# Side-chain swaps in a minibinder for an Actinoplanes rhodanese-like protein

An arginine at the start of a target helix stands out at this site, offering binder side chains a positive charge, hydrogen bond donors and a long stem to lie against. The target is a rhodanese-like domain-containing protein from Actinoplanes, and the design is a 69-residue helical minibinder. All structures and outcomes here are computer predictions, not laboratory measurements.

Target sequence: MQRISRDDLRALLDAGSVTLVEALPEPQYSAGHLPGAVNLPGDLTAELAARPAPDPAGTVVTYCAGPSCGRSKVAATVLARLGYHDAWVYKSGKTDWAAAGLPFDGSRTLPEPAR

Starting design: SRAEMLRILRRLWRRIEREMNRFFDKAEEEEEEEEDGEGGISVETLLRAAKIYNALHDRYMAQVEALLQ

Predicted starting complex, target first:
Amino acid sequence: MQRISRDDLRALLDAGSVTLVEALPEPQYSAGHLPGAVNLPGDLTAELAARPAPDPAGTVVTYCAGPSCGRSKVAATVLARLGYHDAWVYKSGKTDWAAAGLPFDGSRTLPEPAR
Amino acid sequence: SRAEMLRILRRLWRRIEREMNRFFDKAEEEEEEEEDGEGGISVETLLRAAKIYNALHDRYMAQVEALLQ
């Protein structure tokens, strides 16, 4: 699976020409995610079936917690098989983004409220 | 002890991850080789495997978190 650097990912995000996917459970995504990311948590079939896909020729980047997290590769493998032919993995993930001092979106101060 | 339970849990997870990674590596190889159909991993099987991997990872992380508290 193709890997993308932090700097190249930032360039794609600045250009608005990428679909960015966090492959982690919803509580982790809600607590903090890379700006513009959507969440693909547990059941990829339900999530992908429920929404119109962007242009399948477009660039998709998956990430998760860091180099030891396999969920981003799993998600990218599925997306490629489903027709996203320009699929990449930001393998260094949230750990690298945080170490670079880059901003996160989401709730960093409050736990998810009870239902 | 809590430390011993964490060591055992992480060892078990590494085994599971190794087996699942072998499966996803094969699926990736088949996509790159444009292999068709009858001998390859179906999209349905791939989606089920991804769901299983994510659920196992969820359980693993919850168990680790519980032991660290």

That arginine is target R71, met by binder Y53, N54, H57 and D58 from helix 3. Further along the target helix, V74, T77 and V78 lie against binder F24 and L46, and R81 hydrogen bonds to the binder's backbone. Each candidate carries swaps in the binder and is compared with the running best, initially the starting design.

## E17P + A27V

In helix 1, binder E17 only grazes target S68 and G70, while the backbone of A27 hydrogen bonds to target R81. Predicted affinity after E17P + A27V turns out far lower, and the starting design stays.

The variant has no reliable modelled placement on the target. Proline may break the helix, or branched valine may crowd the approach to R81.

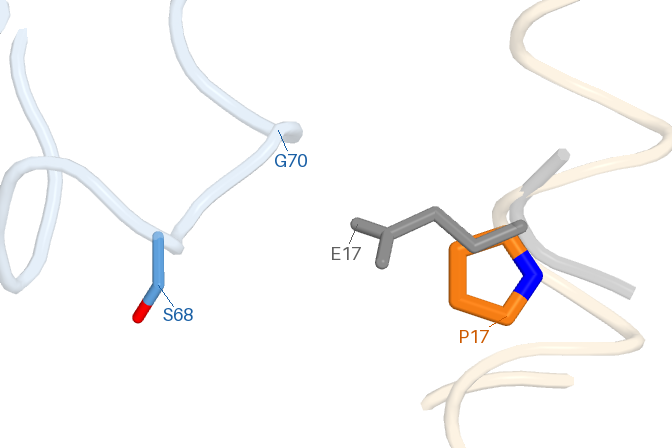
E17P, overlaid on the earlier pose near target S68 and G70, with the old side chain gray, the new one orange and target residues blue. Each close-up shows one of several predicted models, with close polar atoms joined by dashes; only those that persist from model to model count as bonds in the text.

## E31T + V43R

Binder E31, in a loop, brushes target A80 and R81, and V43 in helix 3 rests against R81. Modelled binding improves after E31T + V43R, and this candidate becomes the running best.

T31 makes no lasting contact, while R43 lies against target L82. Binder E30 and E35 now form salt bridges with target R81, and E35 also packs against it, though binder N54 loses its hydrogen bond to the target P41 backbone. Surrounding R81 with acids plausibly explains the gain, but neither swap can be credited alone.

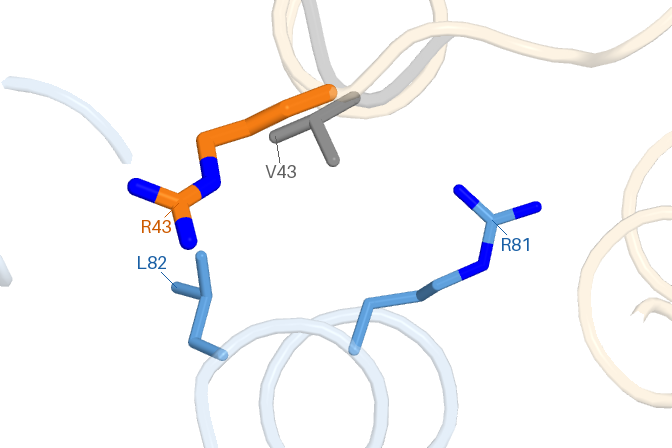
V43R beside target R81 and L82.

## L47M + D58T

In helix 3, binder L47 barely reaches target L44, T45 and V78, and D58 forms a salt bridge with target R71. The L47M + D58T variant is predicted to bind more tightly and takes over as the running best.

M47 now packs against all of those residues, probably because its longer, flexible chain reaches further into this largely nonpolar patch. T58 keeps a hydrogen bond to R71 and rests on target P25, as binder M61 now does too. The added packing seems to outweigh the lost salt bridge, though each swap's share is unknown.

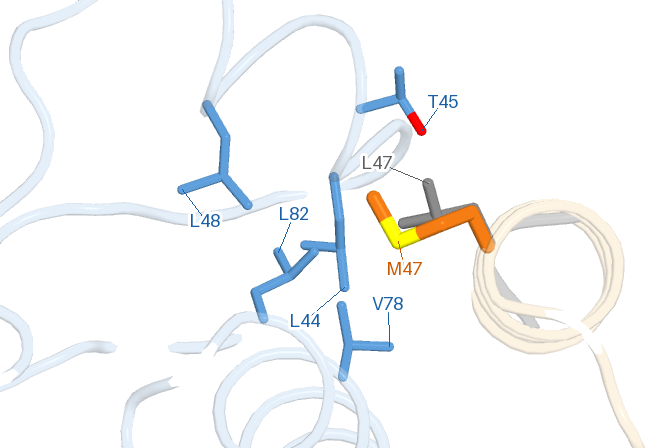
L47M among target L44, T45, L48, V78 and L82.

## D25S + A66E

Binder D25 in helix 1 forms a salt bridge with target K73, and A66, late in helix 3, has no steady target contact. The D25S + A66E variant is probably a much weaker binder than the running best and is set aside.

No trustworthy complex emerges. Serine cannot balance the charge on K73, which is the likelier cause, although an effect of E66 on the binder itself is not excluded.

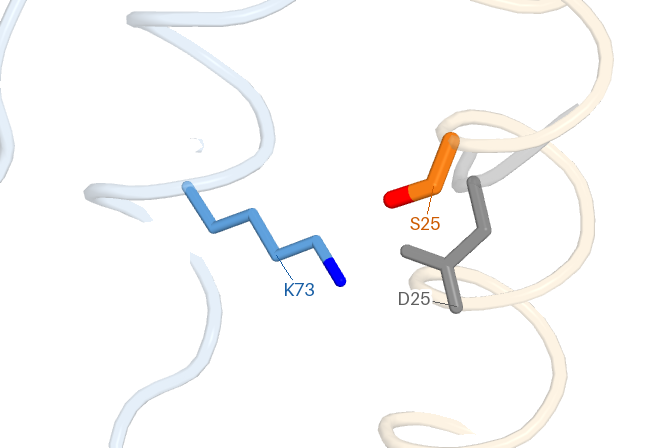
D25S, overlaid on the earlier pose next to target K73.

## A27N + E35F

Both positions meet target R81, binder A27 through its backbone and E35, in helix 2, through packing and a salt bridge. The A27N + E35F variant is expected to bind far more weakly and is dropped.

Its position on the target is uncertain. Phenylalanine removes a charge partner for R81, and asparagine suits a helix less well than alanine, so either could unsettle this region.

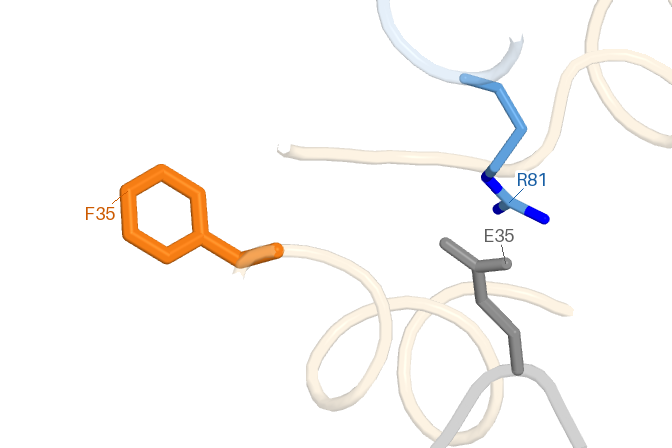
E35F, overlaid on the earlier pose at target R81.

## E28A + E30Q

Binder E28 in helix 1 lies against target M1 and hydrogen bonds to its backbone, while E30 in the loop pairs with target R81. Computed affinity after E28A + E30Q is essentially unchanged, so the running best stays.

A28 only skims M1 and target T77, Q30 only skims R81, and binder N21 gains a hydrogen bond to target K73. The lost interactions appear dispensable here, perhaps because binder E35 remains to pair with R81 and the new bond compensates.

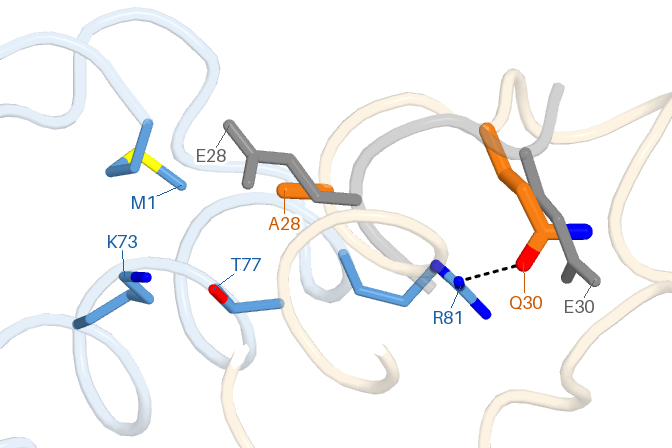
E28A + E30Q with target M1, K73, T77 and R81.

## N21D + T45E

Neither binder N21 in helix 1 nor T45 in helix 3 holds a steady target contact. Predicted binding after N21D + T45E remains comparable, and neither swap is kept.

D21 forms a salt bridge with target K73, while E45 finds no partner. Binder D25 already pairs with that lysine, so another acid may add little.

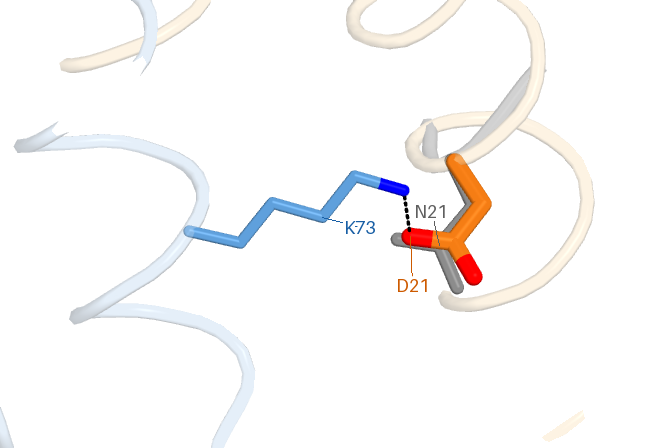
N21D beside target K73.

## E4R + K51R

Binder E4, early in helix 1, has no regular contact with the target, whereas K51 in helix 3 packs against target D43 and forms a salt bridge with it. The modelled E4R + K51R complex holds about as tightly as the running best, which stays in place.

R4 also lacks a partner, and R51 keeps the salt bridge without the packing. Either positive side chain seems to satisfy D43.

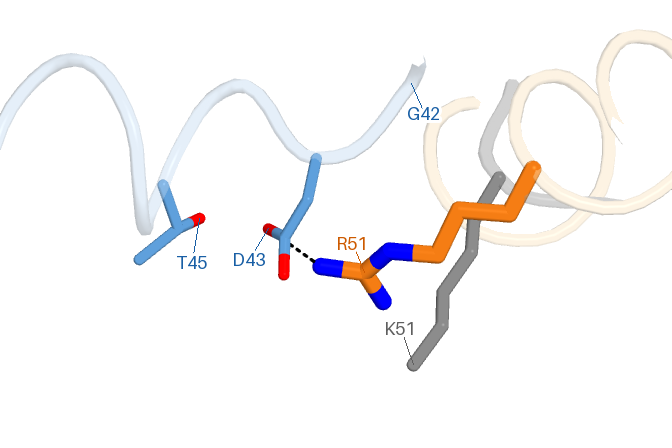
K51R near target G42, D43 and T45.

## M47L + T58Y

Binder M47 packs against target L44, T45 and V78, and T58 rests on target P25 while hydrogen bonding to R71. Versus the running best, M47L + T58Y is probably the weaker binder and is not carried forward.

L47 just brushes T45 and V78, and Y58 stays on P25 but loses the bond to R71. Leucine again falls short of the patch, and tyrosine probably carries its hydroxyl too far out. Either loss may contribute.

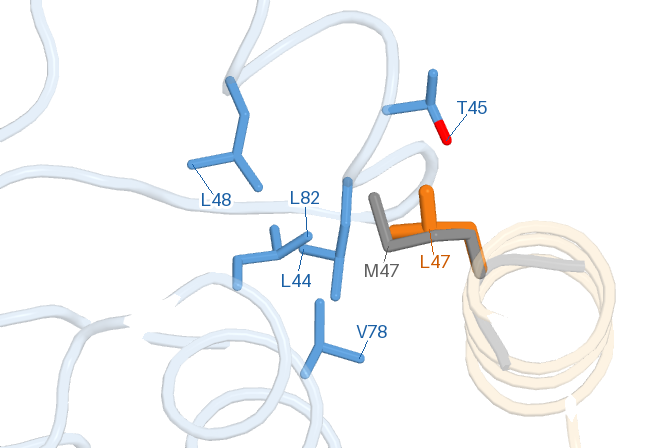
M47L among target L44, T45, L48, V78 and L82.

## E17S + A50E

Binder E17 grazes target S68 and G70, and A50 in helix 3 lightly touches target L44, V74 and V78. The E17S + A50E variant is predicted to be a far weaker binder and is discarded.

It yields no dependable complex. Glutamate at 50 would push a charge into tight, nonpolar surroundings, though serine at 17 could also weaken helix 1.

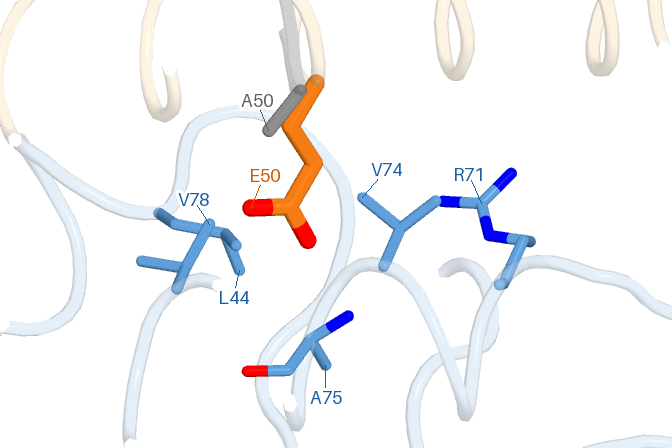
A50E, overlaid on the earlier pose among target L44, R71, V74, A75 and V78.

## M47W + H57F

Binder M47 lies on target L44, T45 and V78, and H57, further along helix 3, lies against target R71. Modelled affinity after M47W + H57F turns out much lower, leaving the running best as it is.

No convincing arrangement is found. Rigid tryptophan may not fit where methionine bends into place, and phenylalanine removes polar ring atoms beside R71.

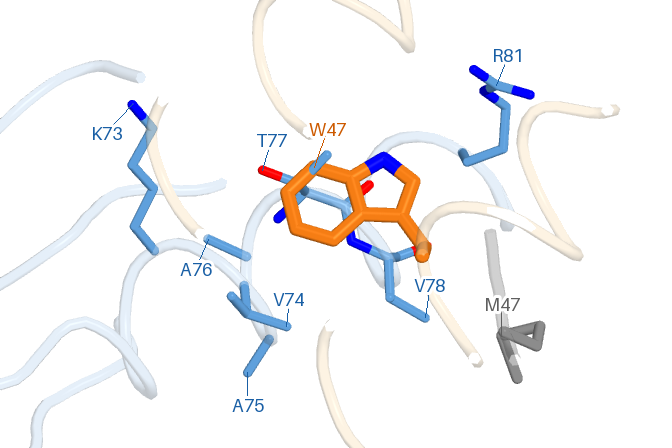
M47W, overlaid on the earlier pose, with target K73, V74, T77, V78 and R81 among the residues drawn.

## E30K + A50M

Binder E30 forms a salt bridge with target R81, and A50 sits close to target L44, V74 and V78. Predicted binding deteriorates sharply after E30K + A50M, and both swaps are dropped.

The binder cannot be placed reliably. Neutral glutamine was tolerated at 30, but lysine could repel R81. Both larger residues tried at 50, one charged and one nonpolar, accompany steep losses, hinting at a lack of room.

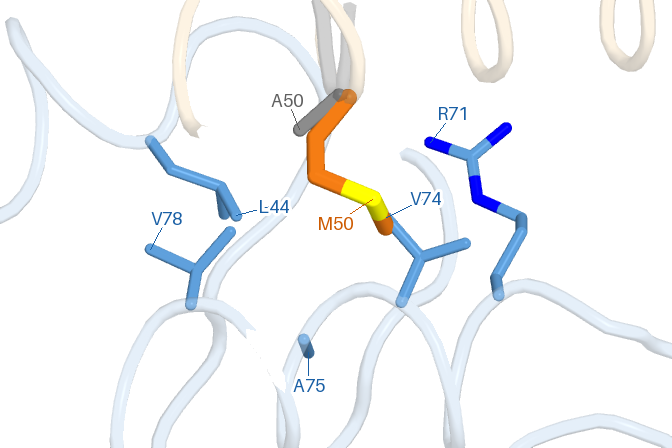
A50M, overlaid on the earlier pose among target L44, R71, V74, A75 and V78.

## E17Q + E28S

Binder E17 is in marginal contact with target S68 and G70, while E28 packs and hydrogen bonds at target M1. The E17Q + E28S variant is expected to bind far less tightly than the running best and is not kept.

No settled complex is predicted. Since alanine was tolerated at 28, suspicion falls on E17Q, although the faint contacts of E17 do not explain such a drop.

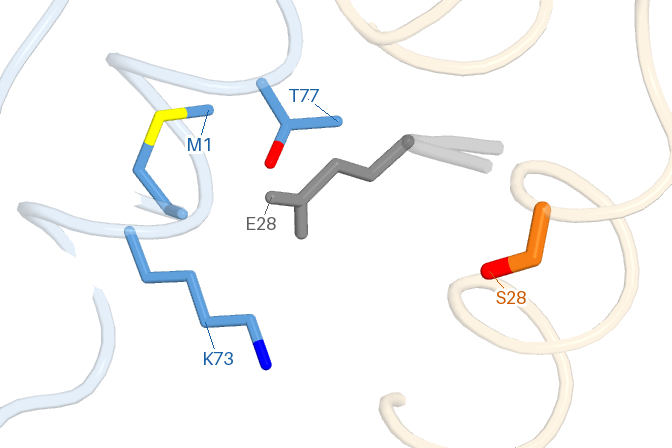
E28S, overlaid on the earlier pose near target M1, K73 and T77.

## I41D + S42Y

In the loop before helix 3, the backbone of binder I41 hydrogen bonds to target R81, which S42 only brushes. Versus the running best, I41D + S42Y is probably much the weaker binder and is set aside.

Its binding position is unresolved. Trading a nonpolar side chain for a charge, or a small one for a bulky ring, may distort the loop that presents its backbone to R81.

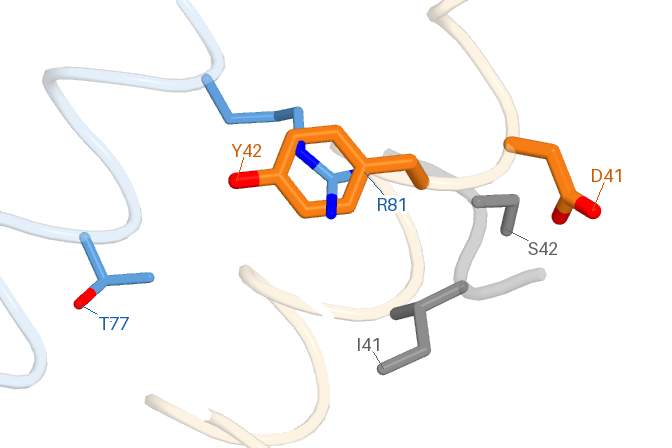
I41D + S42Y, overlaid on the earlier pose by target T77 and R81.

## E28S + D36T

Binder E28 contacts target M1, and D36 in helix 2 has no stable target partner. The E28S + D36T variant is about equal to the running best in predicted binding and does not replace it.

S28 barely reaches M1 and target T77, and T36 stays unengaged. The M1 contact again looks optional, which points more firmly to E17Q as the cause of the loss with E17Q + E28S.

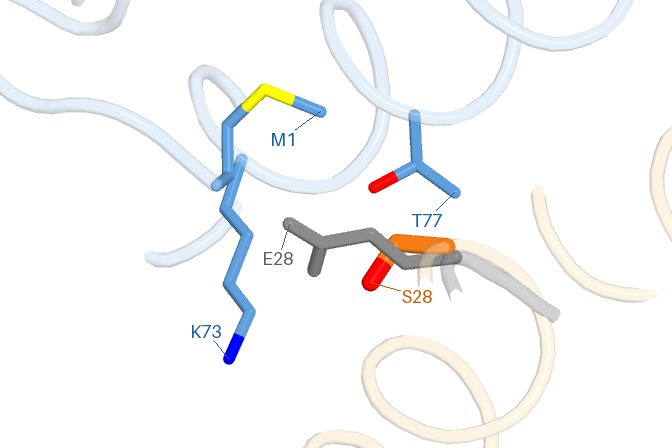
E28S near target M1, K73 and T77.

## R43K + L46K

In the running best, binder R43 only skims target R81 and L82, while L46, a turn further along helix 3, packs against target V78 and R81. Computed affinity after R43K + L46K turns out far lower, and the running best stands.

No credible complex forms in the prediction. R43K conserves charge, so L46K is the likelier cause, putting a positive group against nonpolar V78 and beside positive R81.

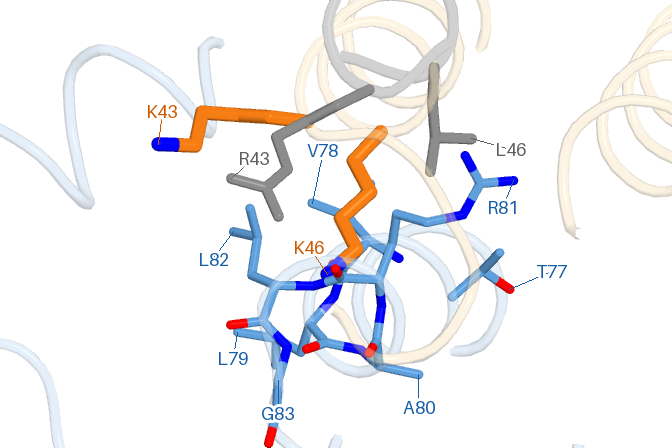
R43K + L46K, overlaid on the earlier pose, with target V78, R81 and L82 among the residues drawn.

## The resulting design

The overall best carries E31T + V43R + L47M + D58T. It has a confidently modelled interface and is predicted to bind better than the starting design.

Final sequence: SRAEMLRILRRLWRRIEREMNRFFDKAEEETEEEEDGEGGISRETLMRAAKIYNALHTRYMAQVEALLQ

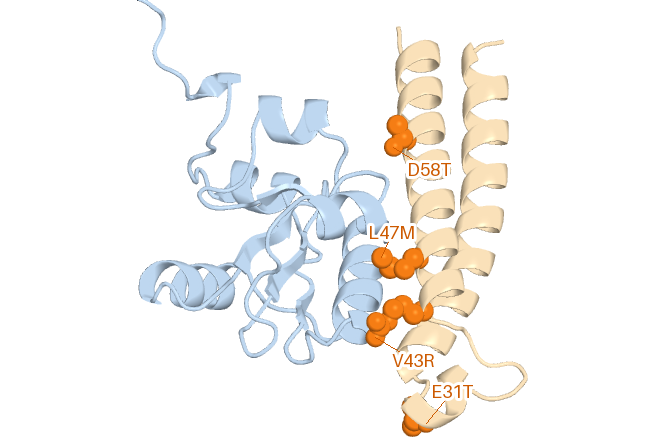
The final complex, with the target pale blue, the binder pale orange and the side chains that differ from the start as orange spheres.

## What this target wants

The predictions favor a nonpolar center flanked by polar partners for the target's charges. Binder F24 and L46 cover target V74, T77 and V78, flexible M47 reaches target L44, T45 and V78, and position 50 appears to need a small residue.

Target R71 is held by binder Y53, N54, H57 and T58, with Y53 and N54 also bonding to the target backbone. A short hydrogen-bonding residue suits position 58, which joins M61 on target P25. Target R81 favors nearby acid, as at binder E35, and access to the backbone of A27 and I41. The predictions also favor an acid at binder 25 for target K73, and lysine or arginine at 51 for target D43. The contacts of binder E28 and E30 look optional, and extra acid at 21 brings no predicted gain.

Because swaps come in pairs, the cautions are inferences. The predictions argue against charge at binder 46, added bulk at 50, tryptophan at 47, new positive charge at 30 and drastic changes at 41 and 42. They also favor retaining A27 and E17, since every candidate that replaces either fares far worse, even though E17 hardly touches the target.